Edits to a helical minibinder against a Planctomycetaceae STAS domain

The starting design was a 94-residue minibinder that laid two helices against a mostly helical surface of a STAS domain-containing protein from Planctomycetaceae. All structures described here were predicted, and every verdict on binding was computed from them rather than measured.

Target sequence: MYSCNKQGAISIIEGTDALALDYLEEIGGLFDECLNSGQPKIVFSFKNTPLVDSAGLEWLLDALEKCLISGGNLKLAAPNPLCEDILRITGFLSRFEVYPDTLSAVGSYTR

Starting design: SEEEEIEELEEYLKRLKQILKLFKESKEKTKEAIEEVKEEIEELEEEEDDDEDEEELEKKKEKLAKLKYNAHLSTDFIKQVEKEIEKVEEKLKQ

Structure prediction before any mutation:
Amino acid sequence: MYSCNKQGAISIIEGTDALALDYLEEIGGLFDECLNSGQPKIVFSFKNTPLVDSAGLEWLLDALEKCLISGGNLKLAAPNPLCEDILRITGFLSRFEVYPDTLSAVGSYTR
Amino acid sequence: SEEEEIEELEEYLKRLKQILKLFKESKEKTKEAIEEVKEEIEELEEEEDDDEDEEELEKKKEKLAKLKYNAHLSTDFIKQVEKEIEKVEEKLKQ
Repeated sequence: MYSCNKQGAISIIEGTDALALDYLEEIGGLFDECLNSGQPKIVFSFKNTPLVDSAGLEWLLDALEKCLISGGNLKLAAPNPLCEDILRITGFLSRFEVYPDTLSAVGSYTR
Repeated sequence: SEEEEIEELEEYLKRLKQILKLFKESKEKTKEAIEEVKEEIEELEEEEDDDEDEEELEKKKEKLAKLKYNAHLSTDFIKQVEKEIEKVEEKLKQ
């Protein structure tokens, strides 16, 4: 189950289910609601996300592209050790800003 | 210590094999979705109505193209994990 919460202009997507094929429709719907005509400032928090599969990784790439086209960004936060291994091995640490906790990722938008 | 390093590598290898299984399962699910969408497209084309379904057909063709691209990326992710497994296995032989 996923939700989107706001901190000022920043949207935080987080949930307790895997970032995986079966959940991408739900996550995608929340993401689309978080997008706006301005410069989207979005954080995907892995805080309670147990794993990410290859479909989830691809969704992240598509979501990042949508944010960048609109002049915004998508930042990642709080991956557990398994998710961090996945992100590192697949080269995602060089494509995304990744933060150890959600607050740090949110703070990065206010610099 | 060398014993602690070996245990850490063995645990990492176990996680890598778990990741590989996860990615292969995800790729198989994507392949199944591709076949389902192909069947849906084929059914729409067989209806032979010069009708309003042209927009739906285009949406399904776009979905199919996206799924095929997703399957290609999954293959790349699997290769990256397989390379990492080979590196760890080589270190454990030392």

On the binder's first helix, L16, I19, L22 and F23 covered a largely hydrophobic patch that included target L51, L57, L82, I86 and I89. Polar contacts flanked them. At one end, binder Y12 hydrogen-bonded to target R88 and R15 paired with target D85. At the other, binder S26 hydrogen-bonded to target D53 and S54, and K29 paired with target D22.

On the binder's second helix, K66 formed a salt bridge with target D62, N70 and L73 met target E58, and S74 hydrogen-bonded to target S54. Binder F77 rested against target S54, L57, T90 and F92. This design was the first baseline, the running best on which edits were made and against which they were judged.

The first design carried K21->Q, K83->E and E86->A, and it performed about as well as the baseline in silico. None of these binder positions held a steady contact with the target before or after, which probably explains the indifference. The edits were not kept.

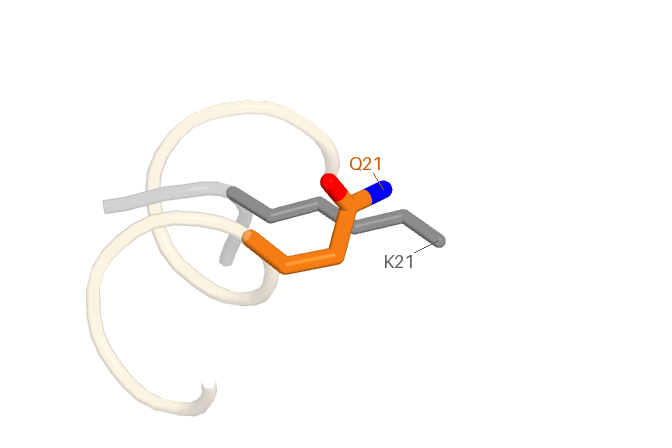
Binder K21->Q, old side chain gray and new orange, with no target residue (blue in other close-ups) near enough to draw. Throughout, dashed lines are the polar contacts of just the one model drawn; a bond that most other predictions lack is treated as absent in the text.

The combination of S26->A, F77->L and E84->I was predicted to impair binding. Without its hydroxyl, binder residue 26 lost the hydrogen bonds to target D53 and S54. Leucine at 77 no longer reached target L57 or F92, while residue 84 stayed against target I89. Either loss could have been responsible, and the baseline stood.

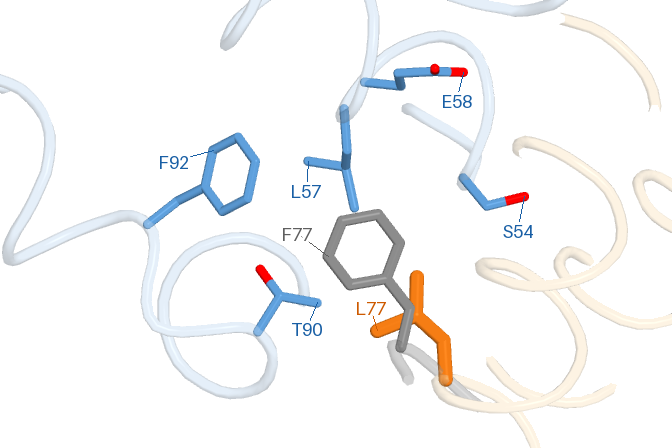
Binder F77->L with target S54, L57, T90 and F92.

With F23->L and S26->A, the next design underperformed in silico. The binder's phenylalanine had lain against target D53, S54, L57 and I86, whereas leucine only grazed target D53 and S54, apparently too small to fill the site. The hydrogen bonds of binder S26 disappeared too, so the cost could not be assigned to one edit.

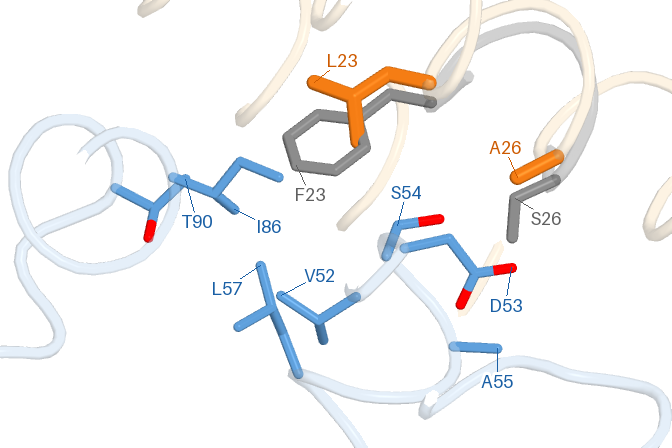
Binder F23->L and S26->A with target D53, S54, L57 and I86.

R15->Q and Y69->L left predicted binding about the same and were not adopted. Glutamine traded the salt bridge to target D85 for packing against target L82 and D85, suggesting that the charge pair was replaceable. Binder residue 69 only brushed target E58 in either form.

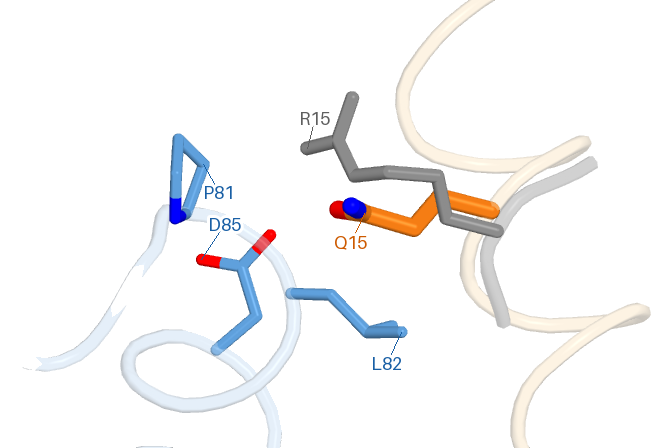
Binder R15->Q with target P81, L82 and D85.

A design bearing Y12->K and F23->T underperformed the baseline in silico by a wide margin. Lysine put a positive charge near target R88, where tyrosine had offered a hydrogen bond, and the short threonine kept none of the packing of binder F23. The whole binder shifted, and its F77 left target S54 and L57. Both repulsion and lost packing may have contributed.

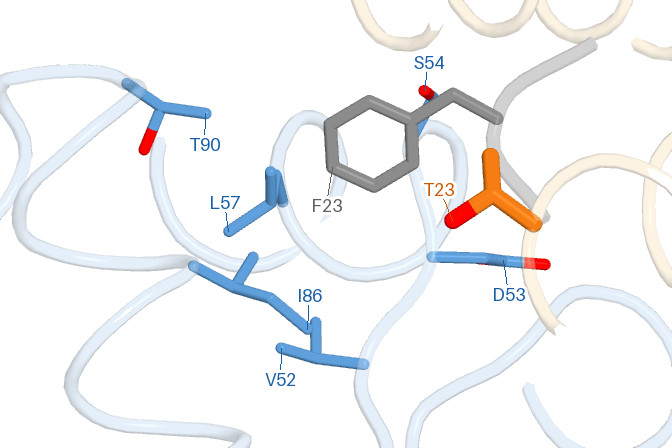
Binder F23->T with target D53, S54, L57 and I86.

On the second helix, H72->A, S74->A and F77->D were together predicted to improve binding. Alanine at 74 gave up the hydrogen bond to target S54, and aspartate, a helical turn away, formed one instead, at the price of the aromatic packing at 77. Binder residue 72 had no steady contact either way. A carboxylate is a good acceptor for a serine hydroxyl, which may have favored the exchange, although no edit was tested alone. This design became the baseline.

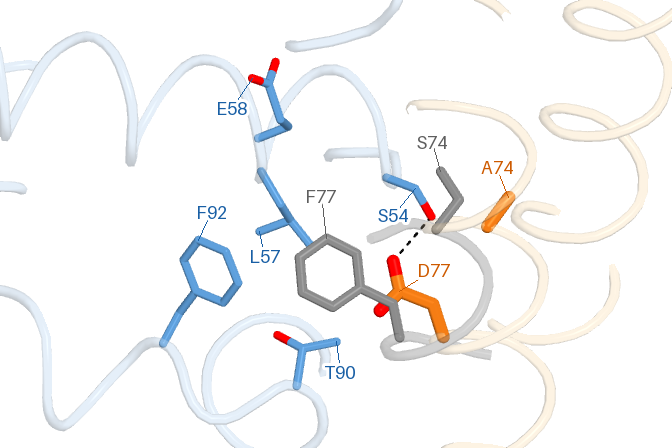
Binder F77->D and S74->A with target S54, L57, E58 and T90.

Adding L22->I and E43->D gave a design that outperformed the new baseline in silico. Isoleucine kept the leucine's contact with target L51 and also reached target D53, while neighboring binder F23 regained contact with target L57. Binder residue 43 made no steady contact, so a closer fit of the beta-branched side chain at 22 was the likelier cause. Both edits were carried forward.

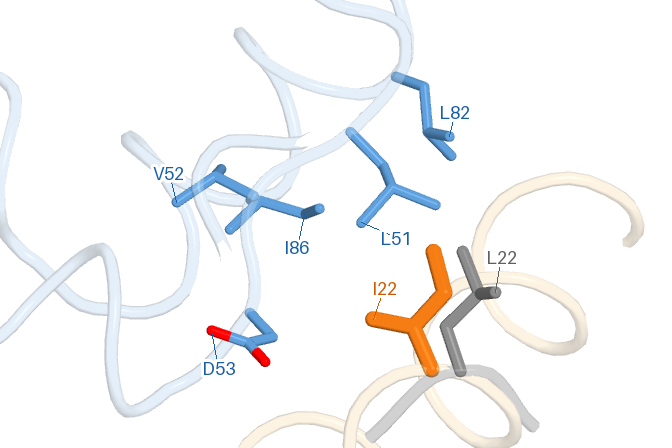
Binder L22->I with target L51, V52 and D53.

I19->R with F23->L was predicted to impair binding severely. Binder I19 had sat against target L82, D85 and I86, and F23 against target D53, L57, I86 and T90. The edited binder could not be placed reliably, so there were no new contacts to read. Plausibly, this mostly hydrophobic patch could not accept an added charge together with the loss of the ring.

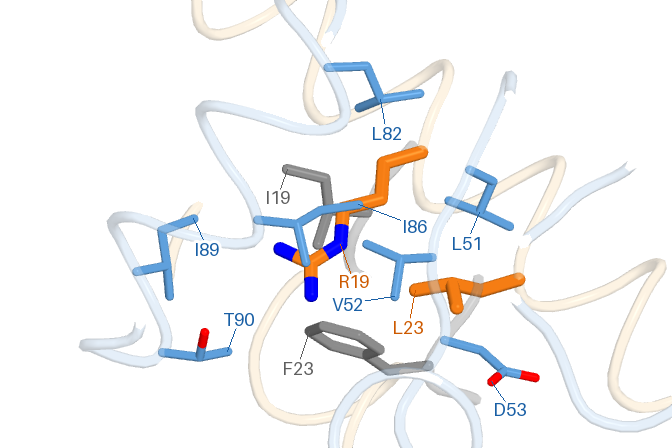
Binder I19->R and F23->L with target D53, L82, I86 and T90.

The design with N70->A and D77->N outperformed the baseline in silico. Alanine fitted against target A55 and E58, where asparagine had met only the former. At binder position 77, the amide kept the hydrogen bond to target S54 while shedding a negative charge, possibly an advantage on a surface rich in acidic residues. Binder S26 also gained hydrogen bonds to the backbone of target S54 and A55. The two edits entered the baseline together, their separate effects unknown.

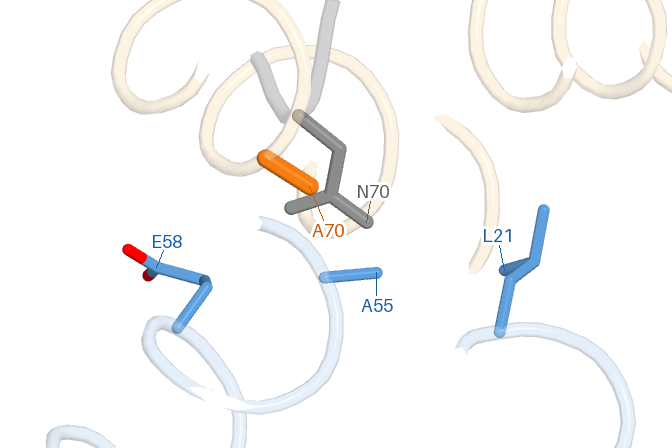
Binder N70->A with target L21, A55 and E58.

Q18->F and N77->Y were predicted to impair binding. Binder residue 18 lay against target L82 as before. Tyrosine restored aromatic packing against target S54, L57 and T90 but lost the asparagine's hydrogen bond, and binder L73 slipped off target L57. A short polar group at 77 seemed to be worth more than broader coverage.

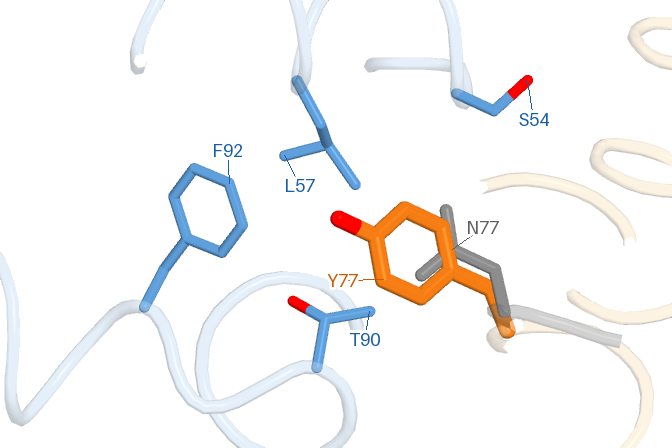
Binder N77->Y with target S54, L57 and T90.

Predicted binding was essentially unchanged by K66->H and L73->M. The binder's lysine had paired with target D62 but also stood near the target's own K66. Histidine removed both the attraction and the repulsion and hydrogen-bonded to target E58, perhaps an even trade. Methionine covered target L57 and E58 as leucine had. The baseline was retained.

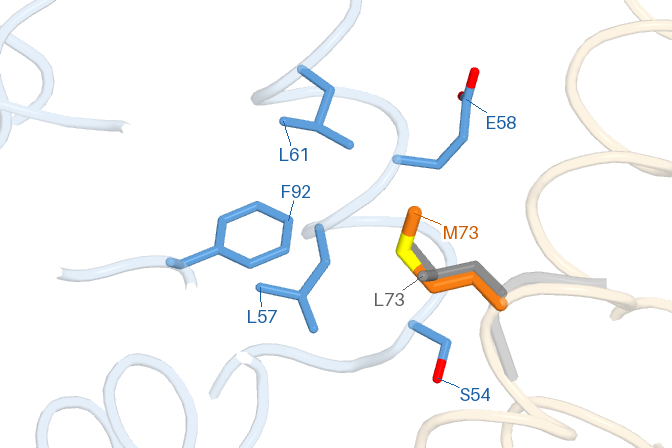
Binder L73->M with target L57, E58 and L61.

The design combining L16->F, Q80->F and E84->D underperformed heavily in silico. Phenylalanine at 16 made fuller contact with target I89, but the one at 80 lost the glutamine's hold on target T90, and the shorter acid at 84 no longer skimmed target R88. Hydrogen bonds from binder Y12 to target R88 and from binder N77 to target S54 also vanished, suggesting a disturbance beyond the edited sites.

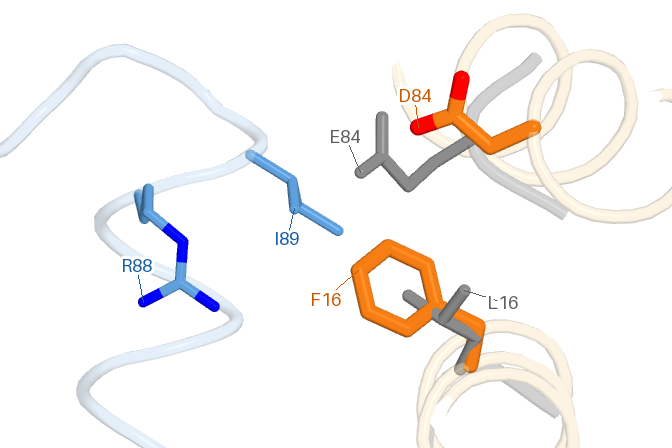
Binder L16->F and E84->D with target R88 and I89.

With R15->N and L67->Y, the design ran level with the baseline in silico and did not replace it. Asparagine scarcely reached target D85, while tyrosine settled more fully against target L21. The salt bridge from binder position 15 again appeared dispensable, though the added packing may have offset its loss.

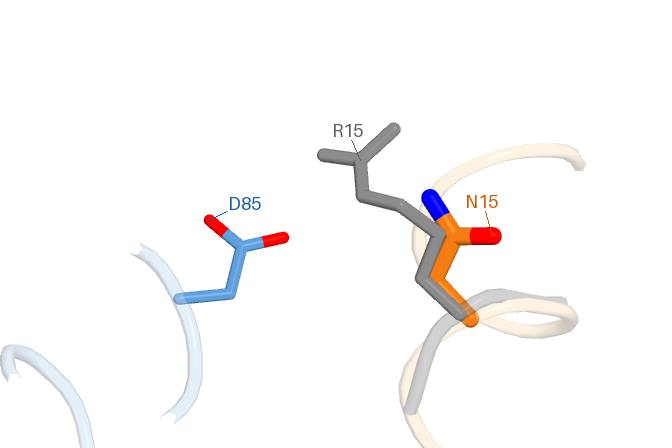
Binder R15->N with target D85.

The pair Q18->D and Q80->R was predicted to impair binding. Arginine kept the contact with target T90 and added packing and a backbone hydrogen bond at target I89. Aspartate, shorter than glutamine and charged, lost touch with hydrophobic target L82. That loss may have outweighed the gains, but the contacts did not settle the matter.

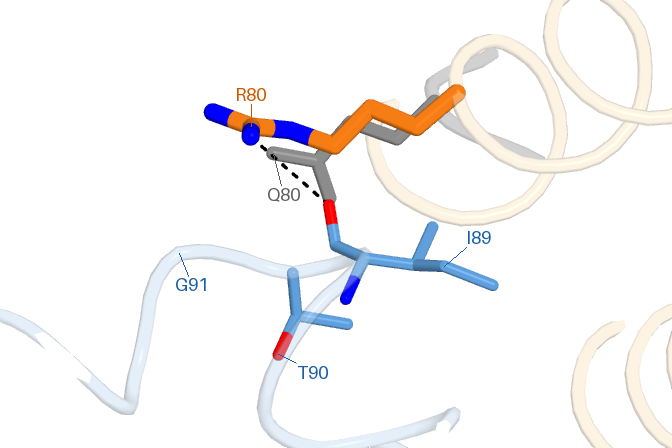
Binder Q80->R with target I89, T90 and G91.

F23->T and A70->H produced a design that greatly underperformed in silico. Histidine preserved the alanine's contacts with target A55 and E58. Threonine, however, surrendered the ring's packing and merely grazed target S54, while binder I22 left target D53 and binder S26 lost its bonds to the target backbone. The pattern pointed to binder F23 as a support for its neighbors.

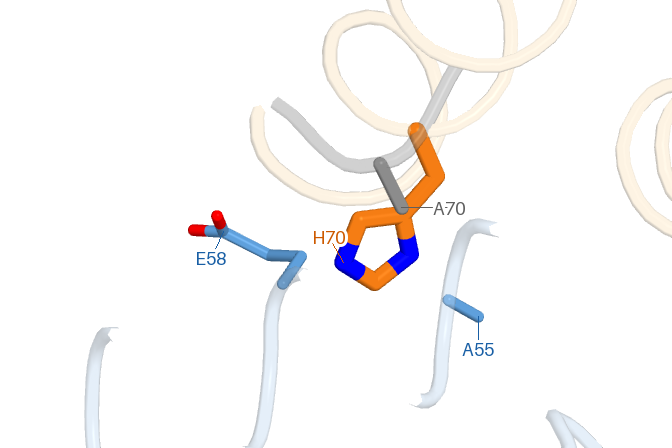
Binder A70->H with target A55 and E58.

Q18->V with N77->L was predicted to impair binding sharply. Valine fell short of target L82. Leucine lay against target S54 and T90 but, though close to asparagine in size, could offer no side-chain hydrogen bond. This fitted a preference for polarity at binder position 77, with the edit at 18 possibly sharing the cost.

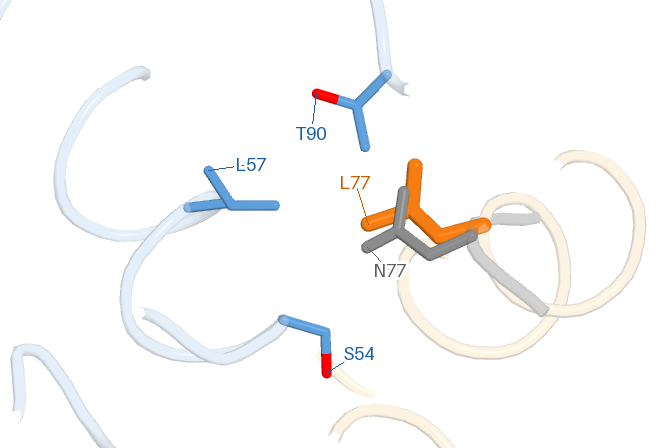
Binder N77->L with target S54, L57 and T90.

The best design overall was the one completed by N70->A and D77->N. It differed from the start by L22->I, E43->D, N70->A, H72->A, S74->A and F77->N, far outperformed it in silico, and had a confidently predicted interface.

Final design: SEEEEIEELEEYLKRLKQILKIFKESKEKTKEAIEEVKEEIEDLEEEEDDDEDEEELEKKKEKLAKLKYAAALATDNIKQVEKEIEKVEEKLKQ

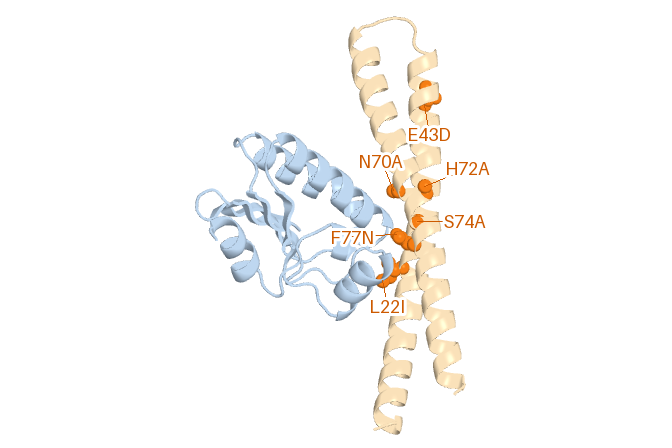
The final complex, with the target pale blue, the binder pale orange and side chains that differ from the start as orange spheres.

Against this target, the predictions favored a hydrophobic center on the binder's first helix: I19 against target L82 and I86, I22 against target L51 and D53, and above all a large aromatic ring at 23, spanning target D53, L57, I86 and T90. Around target S54 they favored short hydrogen-bonding side chains, serine at binder position 26 and asparagine or aspartate at 77. Alanine at binder position 70 suited target A55 and E58, and either leucine or methionine served at 73. The binder's salt bridges from 15 and 66 appeared negotiable.

The changes to avoid, on these predictions, were a smaller residue at binder position 23, a hydrophobic or aromatic one at 77, and a positive charge at 19 or at 12, beside target R88. Every design that replaced binder Q18 or Q80 also underperformed in silico. Since the edits always came in groups, each of these preferences was an inference from combined changes, best supported at binder positions 23 and 77.